The target was an HPr domain-containing protein from Paenibacillus.

Target sequence: MRVHEIVIADDLRPEYLQQIVQYANQYRSDIKIRFEAECMQLDAKSILGMMLIPIRRGTRLTIQTKGADEEEAIEMMSSMLEKKEHQV

Starting antibody Fv, numbered sequentially along each chain: VH: QVQLQQSGPRLVRPSQTLSLTCAISGDSGANWNSANSWIRQSPSRGLEWLGRTYLFSSWYNDYAVSVKSRITVNPDTSRNQFTLQLNSVTPEDTALYYCARVQLSFTEDGSSKFYWGQGTLVTVSS VL: QSALTQPASVSGSPGQSITISCTGTSSDVGGIYYVSWYQQHPDKAPKVLLYENTKRASGVSSRFSGSKSGNTASLTISGLQAEDQADYHCSSIEGFPIWVFGGGTKLTVL

Backbone model:
Amino acid sequence: MRVHEIVIADDLRPEYLQQIVQYANQYRSDIKIRFEAECMQLDAKSILGMMLIPIRRGTRLTIQTKGADEEEAIEMMSSMLEKKEHQV
Amino acid sequence: QVQLQQSGPRLVRPSQTLSLTCAISGDSGANWNSANSWIRQSPSRGLEWLGRTYLFSSWYNDYAVSVKSRITVNPDTSRNQFTLQLNSVTPEDTALYYCARVQLSFTEDGSSKFYWGQGTLVTVSS
Amino acid sequence: QSALTQPASVSGSPGQSITISCTGTSSDVGGIYYVSWYQQHPDKAPKVLLYENTKRASGVSSRFSGSKSGNTASLTISGLQAEDQADYHCSSIEGFPIWVFGGGTKLTVL
């Protein structure tokens, strides 16, 4: 099991959340987004869950991966969730 | 296991405020980070989402553009309820009103659960 | 304005398959929506059948299936039964926070 804690630098737009969900679904591991302060957990592979409640700048979350490809999964998730919007 | 029970008046006069209450039972955690919404149904417009309230670090509301100037959705966490207030009603607000909840569960499969209240037919008439 | 388009009615005979379409507009949805389907019997609240385009809610028969292609989602009911006679609605989430519904489809089982 791998875990990584981050603080969201920019609001996560719906289009970007769709990309995250799409990439998450390419992994065999379970991928969870935990919000400890809010006592909530989302499945990163569920588009309804990821889009239902906006994830805003300043939100603290923990990425958790568990499975055969957990190291690759957490690296991808960390990279996408730590990326600042408009960094092109 | 979660149940939504609605209450409120069935007849409201034009220009008055329509107020409805939705009581949530069967949820021991008082999970307010679920989306708690009001939806109405009429023959002419079908199902129409009106707005929601939820808690995520802070309280938030979202409202449909068509009613945004007249609507308020409020939580009452002490009674495990949320309310609809719709100001300045007209006969066009006559509808069957539902409360609804999309519950994000803390489960390994990430399943979501959908709950609807029983509906309250509200007539706006003189 | 921005509503999901459904046929007003469809009909089928017991044992047949039927499909109900739900079409969003590109100007309102921006090419992004996730469709849920609801069944509503007379004098009852809607009951969710499918969410996230294709996922069945708990206890929903595998006779109900969903698909999406472009801006059109479809609900297919196979092995049609008399109790399937109801109204069927689609909905979508258009970014945060807007929910939109289709106009509804009345299914008649003949």
């Amino acid at each position: 099991m791998r875990v990584h804690e981050i603080v969201i630098a920019d609001d996560l737009r719906p289009e970007y959340l769709q990309q995250i969900v799409q990439y998450a679904n390419q992994y065999r591991s379970d991928i969870k987004i935990r919000f400890e302060a809010e006592c909530m957990q989302l499945d990163a592979k569920s588009i309804l869950g990821m889009m239902l409640i906006p994830i805003r700048r300043g939100t603290r979350l923990t990425i958790q991966t568990k499975g055969a490809d957990e190291e690759e999964a957490i690296e991808m998730m960390s990279s996408m969730l730590e990326k600042k919007e408009h960094q092109v | 296991q979660v149940q939504l029970q609605q209450s409120g008046p069935r007849l409201v006069r034009p220009s008055q405020t329509l107020s409805l209450t939705c009581a949530i039972s069967g949820d021991s955690g008082a999970n307010w980070n679920s989306a708690n919404s009001w939806i109405r149904q009429s023959p002419s417009r079908g199902l129409e989402w009106l707005g929601r309230t939820y808690l995520f670090s802070s309280w938030y509301n979202d409202y449909a553009v068509s009613v945004k100037s007249r609507i308020t959705v409020n939580p009452d966490t002490s009674r495990n309820q949320f309310t609809l207030q719709l100001n300045s009603v007209t006969p066009e607000d006559t509808a069957l009103y539902y409360c609804a909840r999309v519950q994000l569960s803390f489960t390994e499969d990430g399943s979501s659960k959908f709950y609807w209240g029983q509906g309250t037919l509200v007539t706006v008439s003189s | 304005q921005s509503a999901l388009t459904q046929p007003a009615s469809v009909s089928g005979s017991p044992g047949q398959s039927i499909t109900i379409s739900c079409t969003g507009t590109s100007s309102d949805v921006g090419g992004i929506y996730y469709v849920s389907w609801y069944q509503q019997h007379p004098d009852k609240a809607p009951k969710v059948l499918l969410y996230e385009n294709t996922k069945r809610a708990s206890g929903v028969s595998s006779r109900f299936s969903g698909s999406k292609s472009g801006n059109t989602a479809s609900l297919t009911i196979s092995g049609l039964q008399a109790e399937d006679q109801a109204d069927y609605h689609c909905s979508s989430i258009e970014g945060f926070p807007i929910w939109v519904f289709g106009g509804g489809t009345k299914l008649t089982v003949l």

All structures and outcomes were computed, and nothing was measured in a laboratory.

## Mutant 1: VH Y54W

VH Tyr54, in CDR-H2, lay against target Ile53 and Pro54 and hydrogen-bonded to target Arg56. Tryptophan here was predicted to be severely damaging. No reliable binding pose emerged; perhaps the larger ring fitted poorly or the hydroxyl was needed.

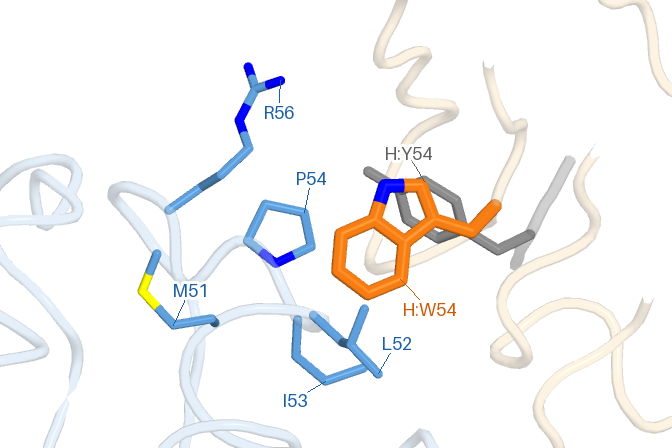
VH Y54W beside target Ile53, Pro54 and Arg56, with the old side chain gray, the new one orange and target residues blue. Only one of the repeated predictions is pictured each time, with dashes for its possible hydrogen bonds; a bond that most other predictions lack is treated as absent in the text.

## Mutant 2: VH F56N/V102L

VH Phe56 (CDR-H2) nestled among target Phe35, Glu38, Met40, Ile53 and Thr59, while VH Val102 (CDR-H3) touched target Leu52. The calculation strongly disfavored the pair and could not place the antibody confidently. Asparagine probably covered the largely hydrophobic patch poorly, although neither substitution was tested alone.

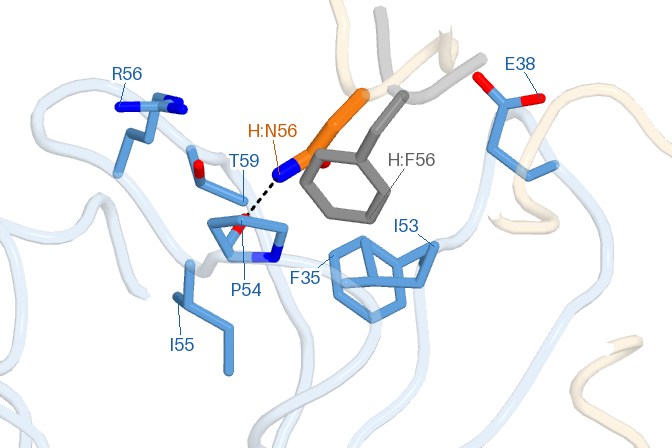
VH F56N near target Phe35, Glu38, Ile53 and Thr59.

## Mutant 3: VH F56R/VL F96S

VH Phe56 was replaced along with VL Phe96 (CDR-L3), which contacted target Pro14, Leu17, Met51 and Pro54. This was expected to reduce affinity greatly. The pose was again uncertain, plausibly because two nonpolar patches had lost their aromatic partners.

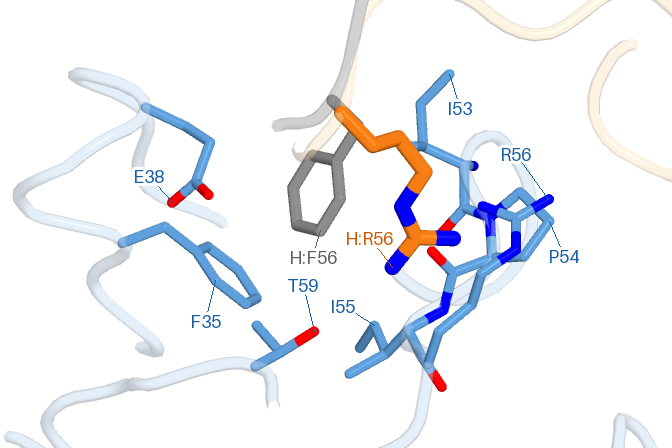
VH F56R, overlaid on the parent's pose, near target Phe35, Ile53 and Arg56.

## Mutant 4: VH Y54H/F56Y

Both CDR-H2 rings touching target Ile53 were exchanged for other aromatics. The combination was expected to hurt badly. Without a dependable pose the cause stayed unclear, but aromatic character at both positions apparently was not enough.

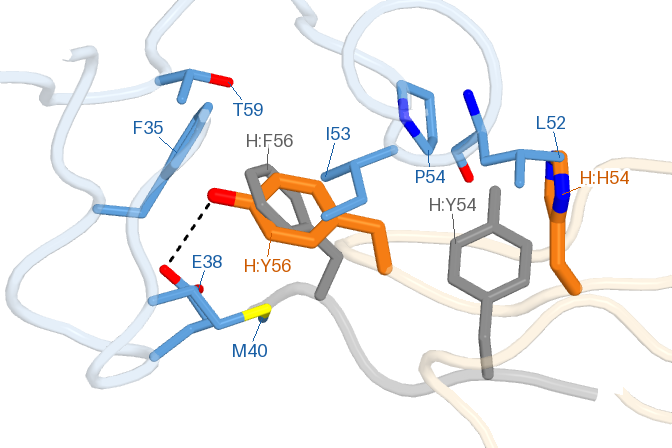
VH Y54H/F56Y with target Phe35, Met40, Ile53 and Pro54.

## Mutant 5: VH R52L

VH Arg52 (CDR-H2) hydrogen-bonded to the backbone of target Leu52. The calculation disfavored the substitution. Leucine made no lasting contact, and VH Tyr54 bonded to that backbone instead of target Arg56. The arginine therefore seemed both to anchor the loop and to keep its neighbor in place.

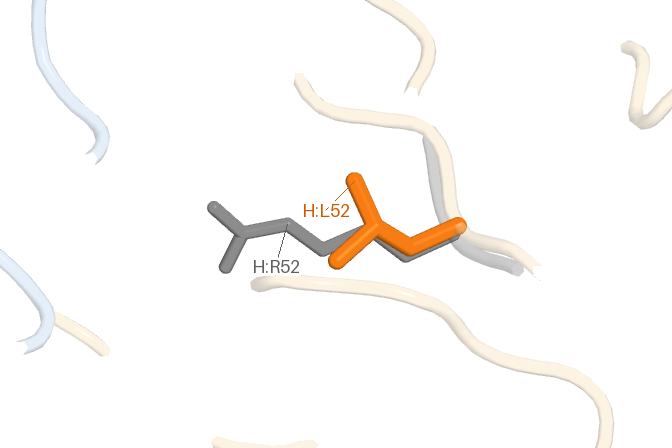
VH R52L, with the parent overlaid on the mutant's pose.

## Mutant 6: VH N33G

VH Asn33 (CDR-H1) hydrogen-bonded to the backbone of target Glu38 and touched target Met40. Glycine was predicted to be advantageous, and this mutant became the parent.

The pose shifted, bringing VH Trp32 onto target Met40 and VH Leu104 onto target Leu48 and Gly49, while VH Ser57 lost its bond to target Glu38. Removing the side chain may have allowed hydrophobic packing worth more than the lost bonds.

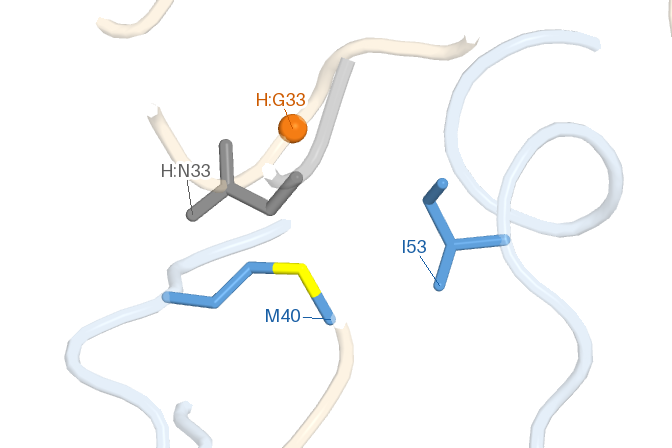
VH N33G near target Met40 and Ile53, with the earlier antibody overlaid on the new pose.

## Mutant 7: VH E108S/VL G31L

VH Glu108 (CDR-H3) sat near the like-charged target Asp30, and VL Gly31 (CDR-L1) had no consistent partner. Together, the substitutions were expected to hurt. VH Ser108 only grazed target Lys32 and Asp43, and VL Leu31 found no stable contact. Any relief of repulsion was apparently outweighed, for reasons the contacts did not reveal.

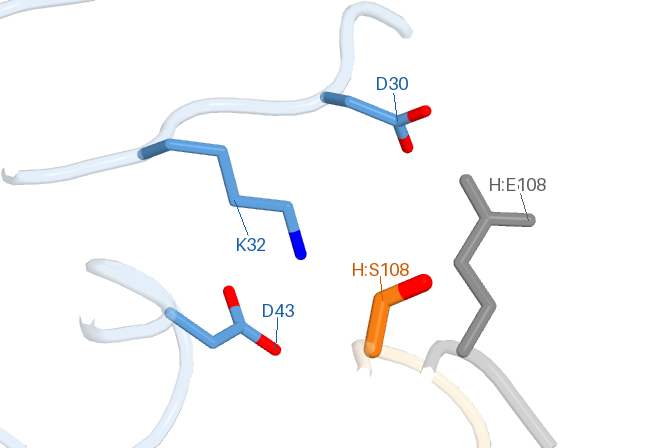
VH E108S with target Asp30, Lys32 and Asp43.

## Mutant 8: VL Y34V/G95I

VL Tyr34 (CDR-L1) rested on target Gln18 and Ile47, and VL Gly95 (CDR-L3) brushed target Leu52. The mutant was predicted to be highly damaging. VL Val34 kept only target Ile47, VL Ile95 engaged nothing steadily, and VL Glu52 lost its bond to the backbone of target Leu48. Either substitution could have loosened this region.

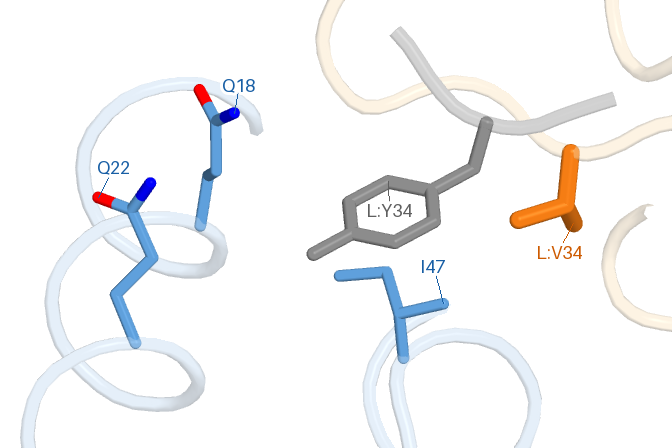
VL Y34V with target Gln18, Gln22 and Ile47.

## Mutant 9: VH F106T/VL Y33D

VH Phe106 (CDR-H3) scarcely reached target Gln41, and VL Tyr33 (CDR-L1) only skimmed target Gln18. The pair was expected to enhance affinity and was carried forward.

VL Asp33 hydrogen-bonded to target Gln18 through both backbone and side chain, VH Thr106 stayed peripheral, and VH Ser57 regained its bond to target Glu38. A short carboxylate suits a glutamine amide, which may explain the gain, though the two effects were not separated.

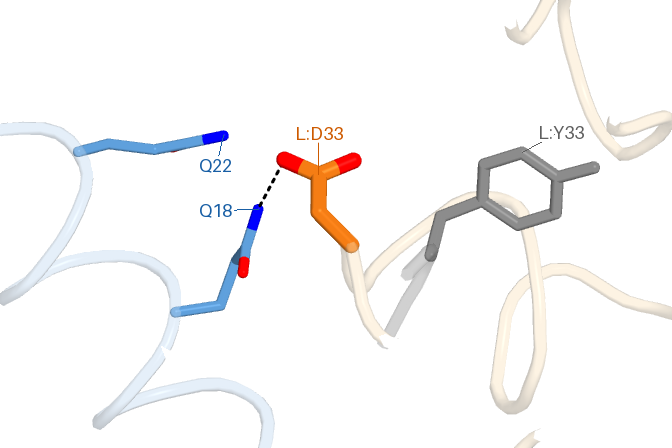
VL Y33D with target Gln18 and Gln22.

## Mutant 10: VH R52M/L104V

VH Arg52 still held the backbone of target Leu52, and VH Leu104 (CDR-H3) covered target Leu48, Gly49 and Leu52. Replacing both was heavily disfavored by the calculation. VH Val104 kept the same partners, but VH Met52 had none, and VH Tyr54 again lost its bond to target Arg56. The resemblance to VH R52L implicated the missing arginine, although valine may have added to the cost.

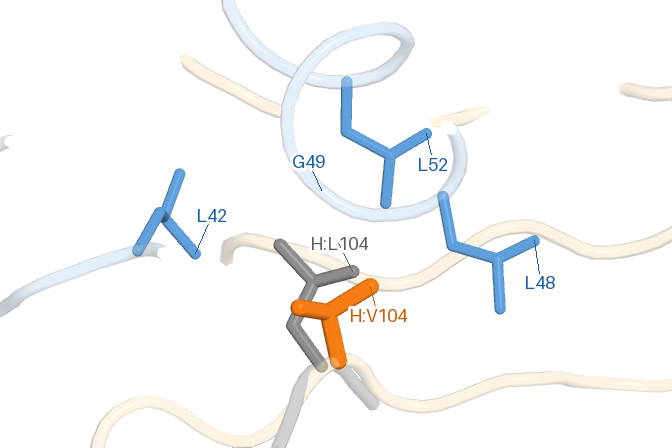
VH L104V with target Leu42, Leu48, Gly49 and Leu52.

## Mutant 11: VH S34P

VH Ser34 (CDR-H1) made glancing contact with target Ile53. Proline was predicted to be tolerated, with little change, so the parent was retained. The ring pressed against target Leu52 and Ile53, but VH Tyr54 and Tyr60 lost contacts with target Arg56. Gains and losses may have cancelled.

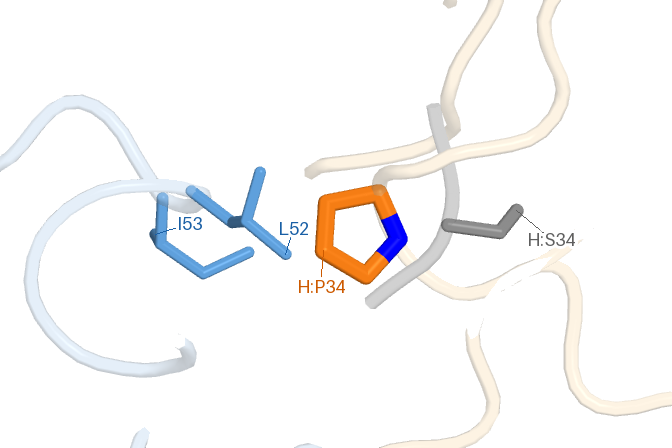
VH S34P with target Leu52 and Ile53.

## Mutant 12: VL Y34A

In this parent, VL Tyr34 spanned target Ile47, Leu48 and Met51. Alanine was expected to reduce affinity. It kept the first two contacts but missed the methionine. Consistent with the valine-containing mutant, a small side chain seemed unable to cover this surface.

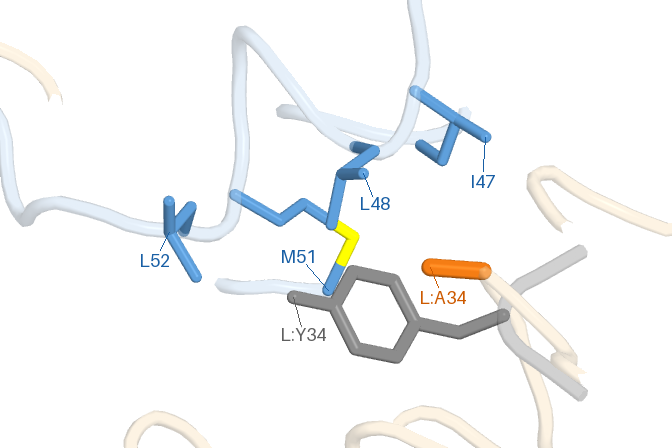
VL Y34A with target Ile47, Leu48 and Met51.

## Mutant 13: VH W32G/S105G

VH Trp32 (CDR-H1) leaned on target Glu38, Met40 and Leu42, whereas VH Ser105 (CDR-H3) had no regular contact. The calculation favored the two glycines, making this the new parent.

Each touched the target only lightly, but VH Asn31 gained a backbone-to-backbone hydrogen bond with target Gln41. VH Thr106 also settled against that glutamine, and VH Thr107 against target Lys32. Less bulk or more flexibility probably let the loops approach more closely.

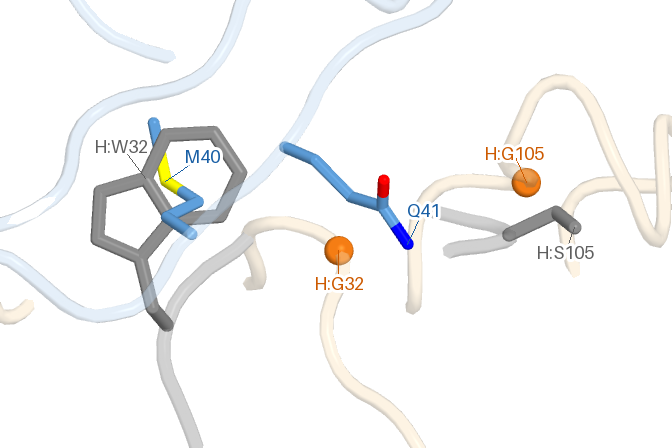
VH W32G/S105G near target Met40 and Gln41, with the earlier antibody overlaid on the new pose.

## Mutant 14: VH N31D

VH Asn31 (CDR-H1) held target Gln41 through packing and through backbone and side-chain hydrogen bonds. Aspartate was predicted to be roughly neutral and was not adopted. It preserved these interactions, presumably because it has a similar shape and also accepts hydrogen bonds.

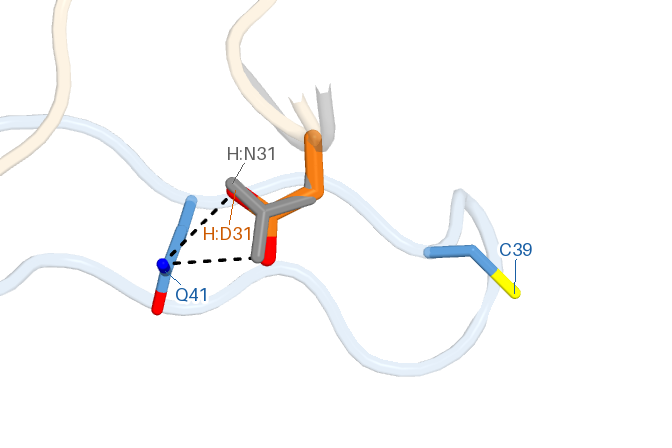
VH N31D with target Cys39 and Gln41.

## Mutant 15: VH F56R/VL G31I

VH Phe56 still occupied the patch around target Phe35, and VL Gly31 just reached target Gln18. A large reduction in affinity was expected from this mutant. The pose moved, VH Arg56 retained only target Ile53, VL Ile31 made no persistent contact, and VH Asn31 lost its backbone bond to target Gln41. Arginine probably suited the patch poorly, although its effect was never isolated.

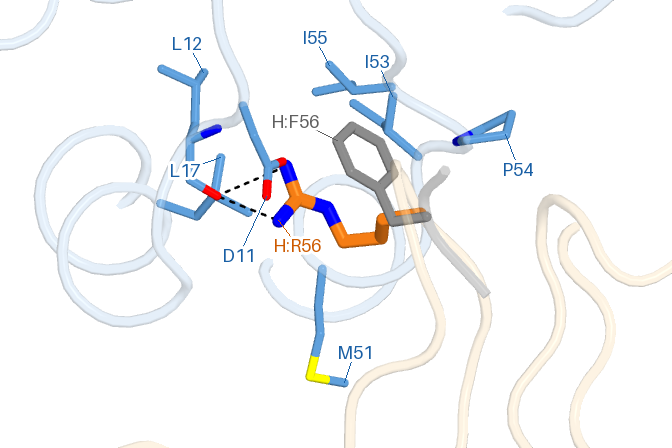
VH F56R near target Met51, Ile53 and Pro54, with the parent overlaid on the mutant's pose.

## The resulting design

Mutant 13 was the best overall and was predicted to be far better than the start. It carried VH W32G/N33G/S105G/F106T and VL Y33D.

Final sequence: VH: QVQLQQSGPRLVRPSQTLSLTCAISGDSGANGGSANSWIRQSPSRGLEWLGRTYLFSSWYNDYAVSVKSRITVNPDTSRNQFTLQLNSVTPEDTALYYCARVQLGTTEDGSSKFYWGQGTLVTVSS VL: QSALTQPASVSGSPGQSITISCTGTSSDVGGIDYVSWYQQHPDKAPKVLLYENTKRASGVSSRFSGSKSGNTASLTISGLQAEDQADYHCSSIEGFPIWVFGGGTKLTVL

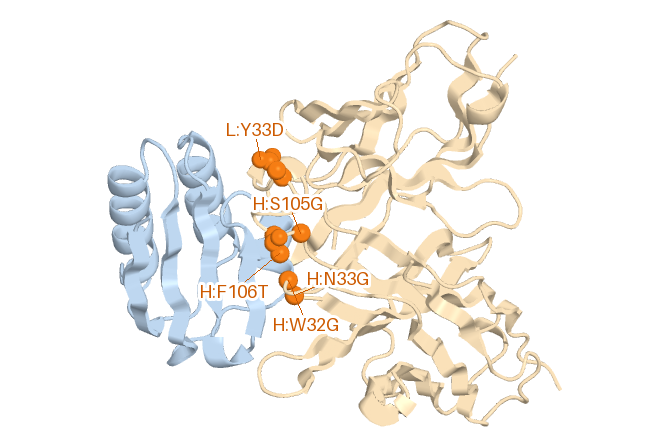
The final complex, with the target pale blue, the antibody pale orange and side chains that differ from the start as orange spheres.

## What the predictions favored

The favored design covered the target's hydrophobic stretch from Ile47 to Pro54 with nonpolar and aromatic side chains, including VH Tyr54, Val102, Leu104 and Phe114 and VL Tyr34 and Phe96. VH Phe56 filled the adjoining patch around target Phe35. Single substitutions supported keeping tyrosine at VH 54 and VL 34 and arginine at VH 52. Every mutant lacking VH Phe56 was strongly disfavored, though each carried a second substitution.

Around this core, the predictions favored polar partners: VH Asn31 or Asp31 for target Gln41, and VL Asp33 for target Gln18. In the final model, VL Glu52 also bonded to target Ser46 and the nearby backbone, and VH Glu108 formed a salt bridge with target Lys32.

Glycine was favored at VH 33 and, as a pair, at VH 32 and 105. The calculations thus rewarded trimming these loop positions, but argued against shrinking or polarizing the central aromatics, enlarging VH Tyr54, or trading VH Arg52 for a nonpolar residue.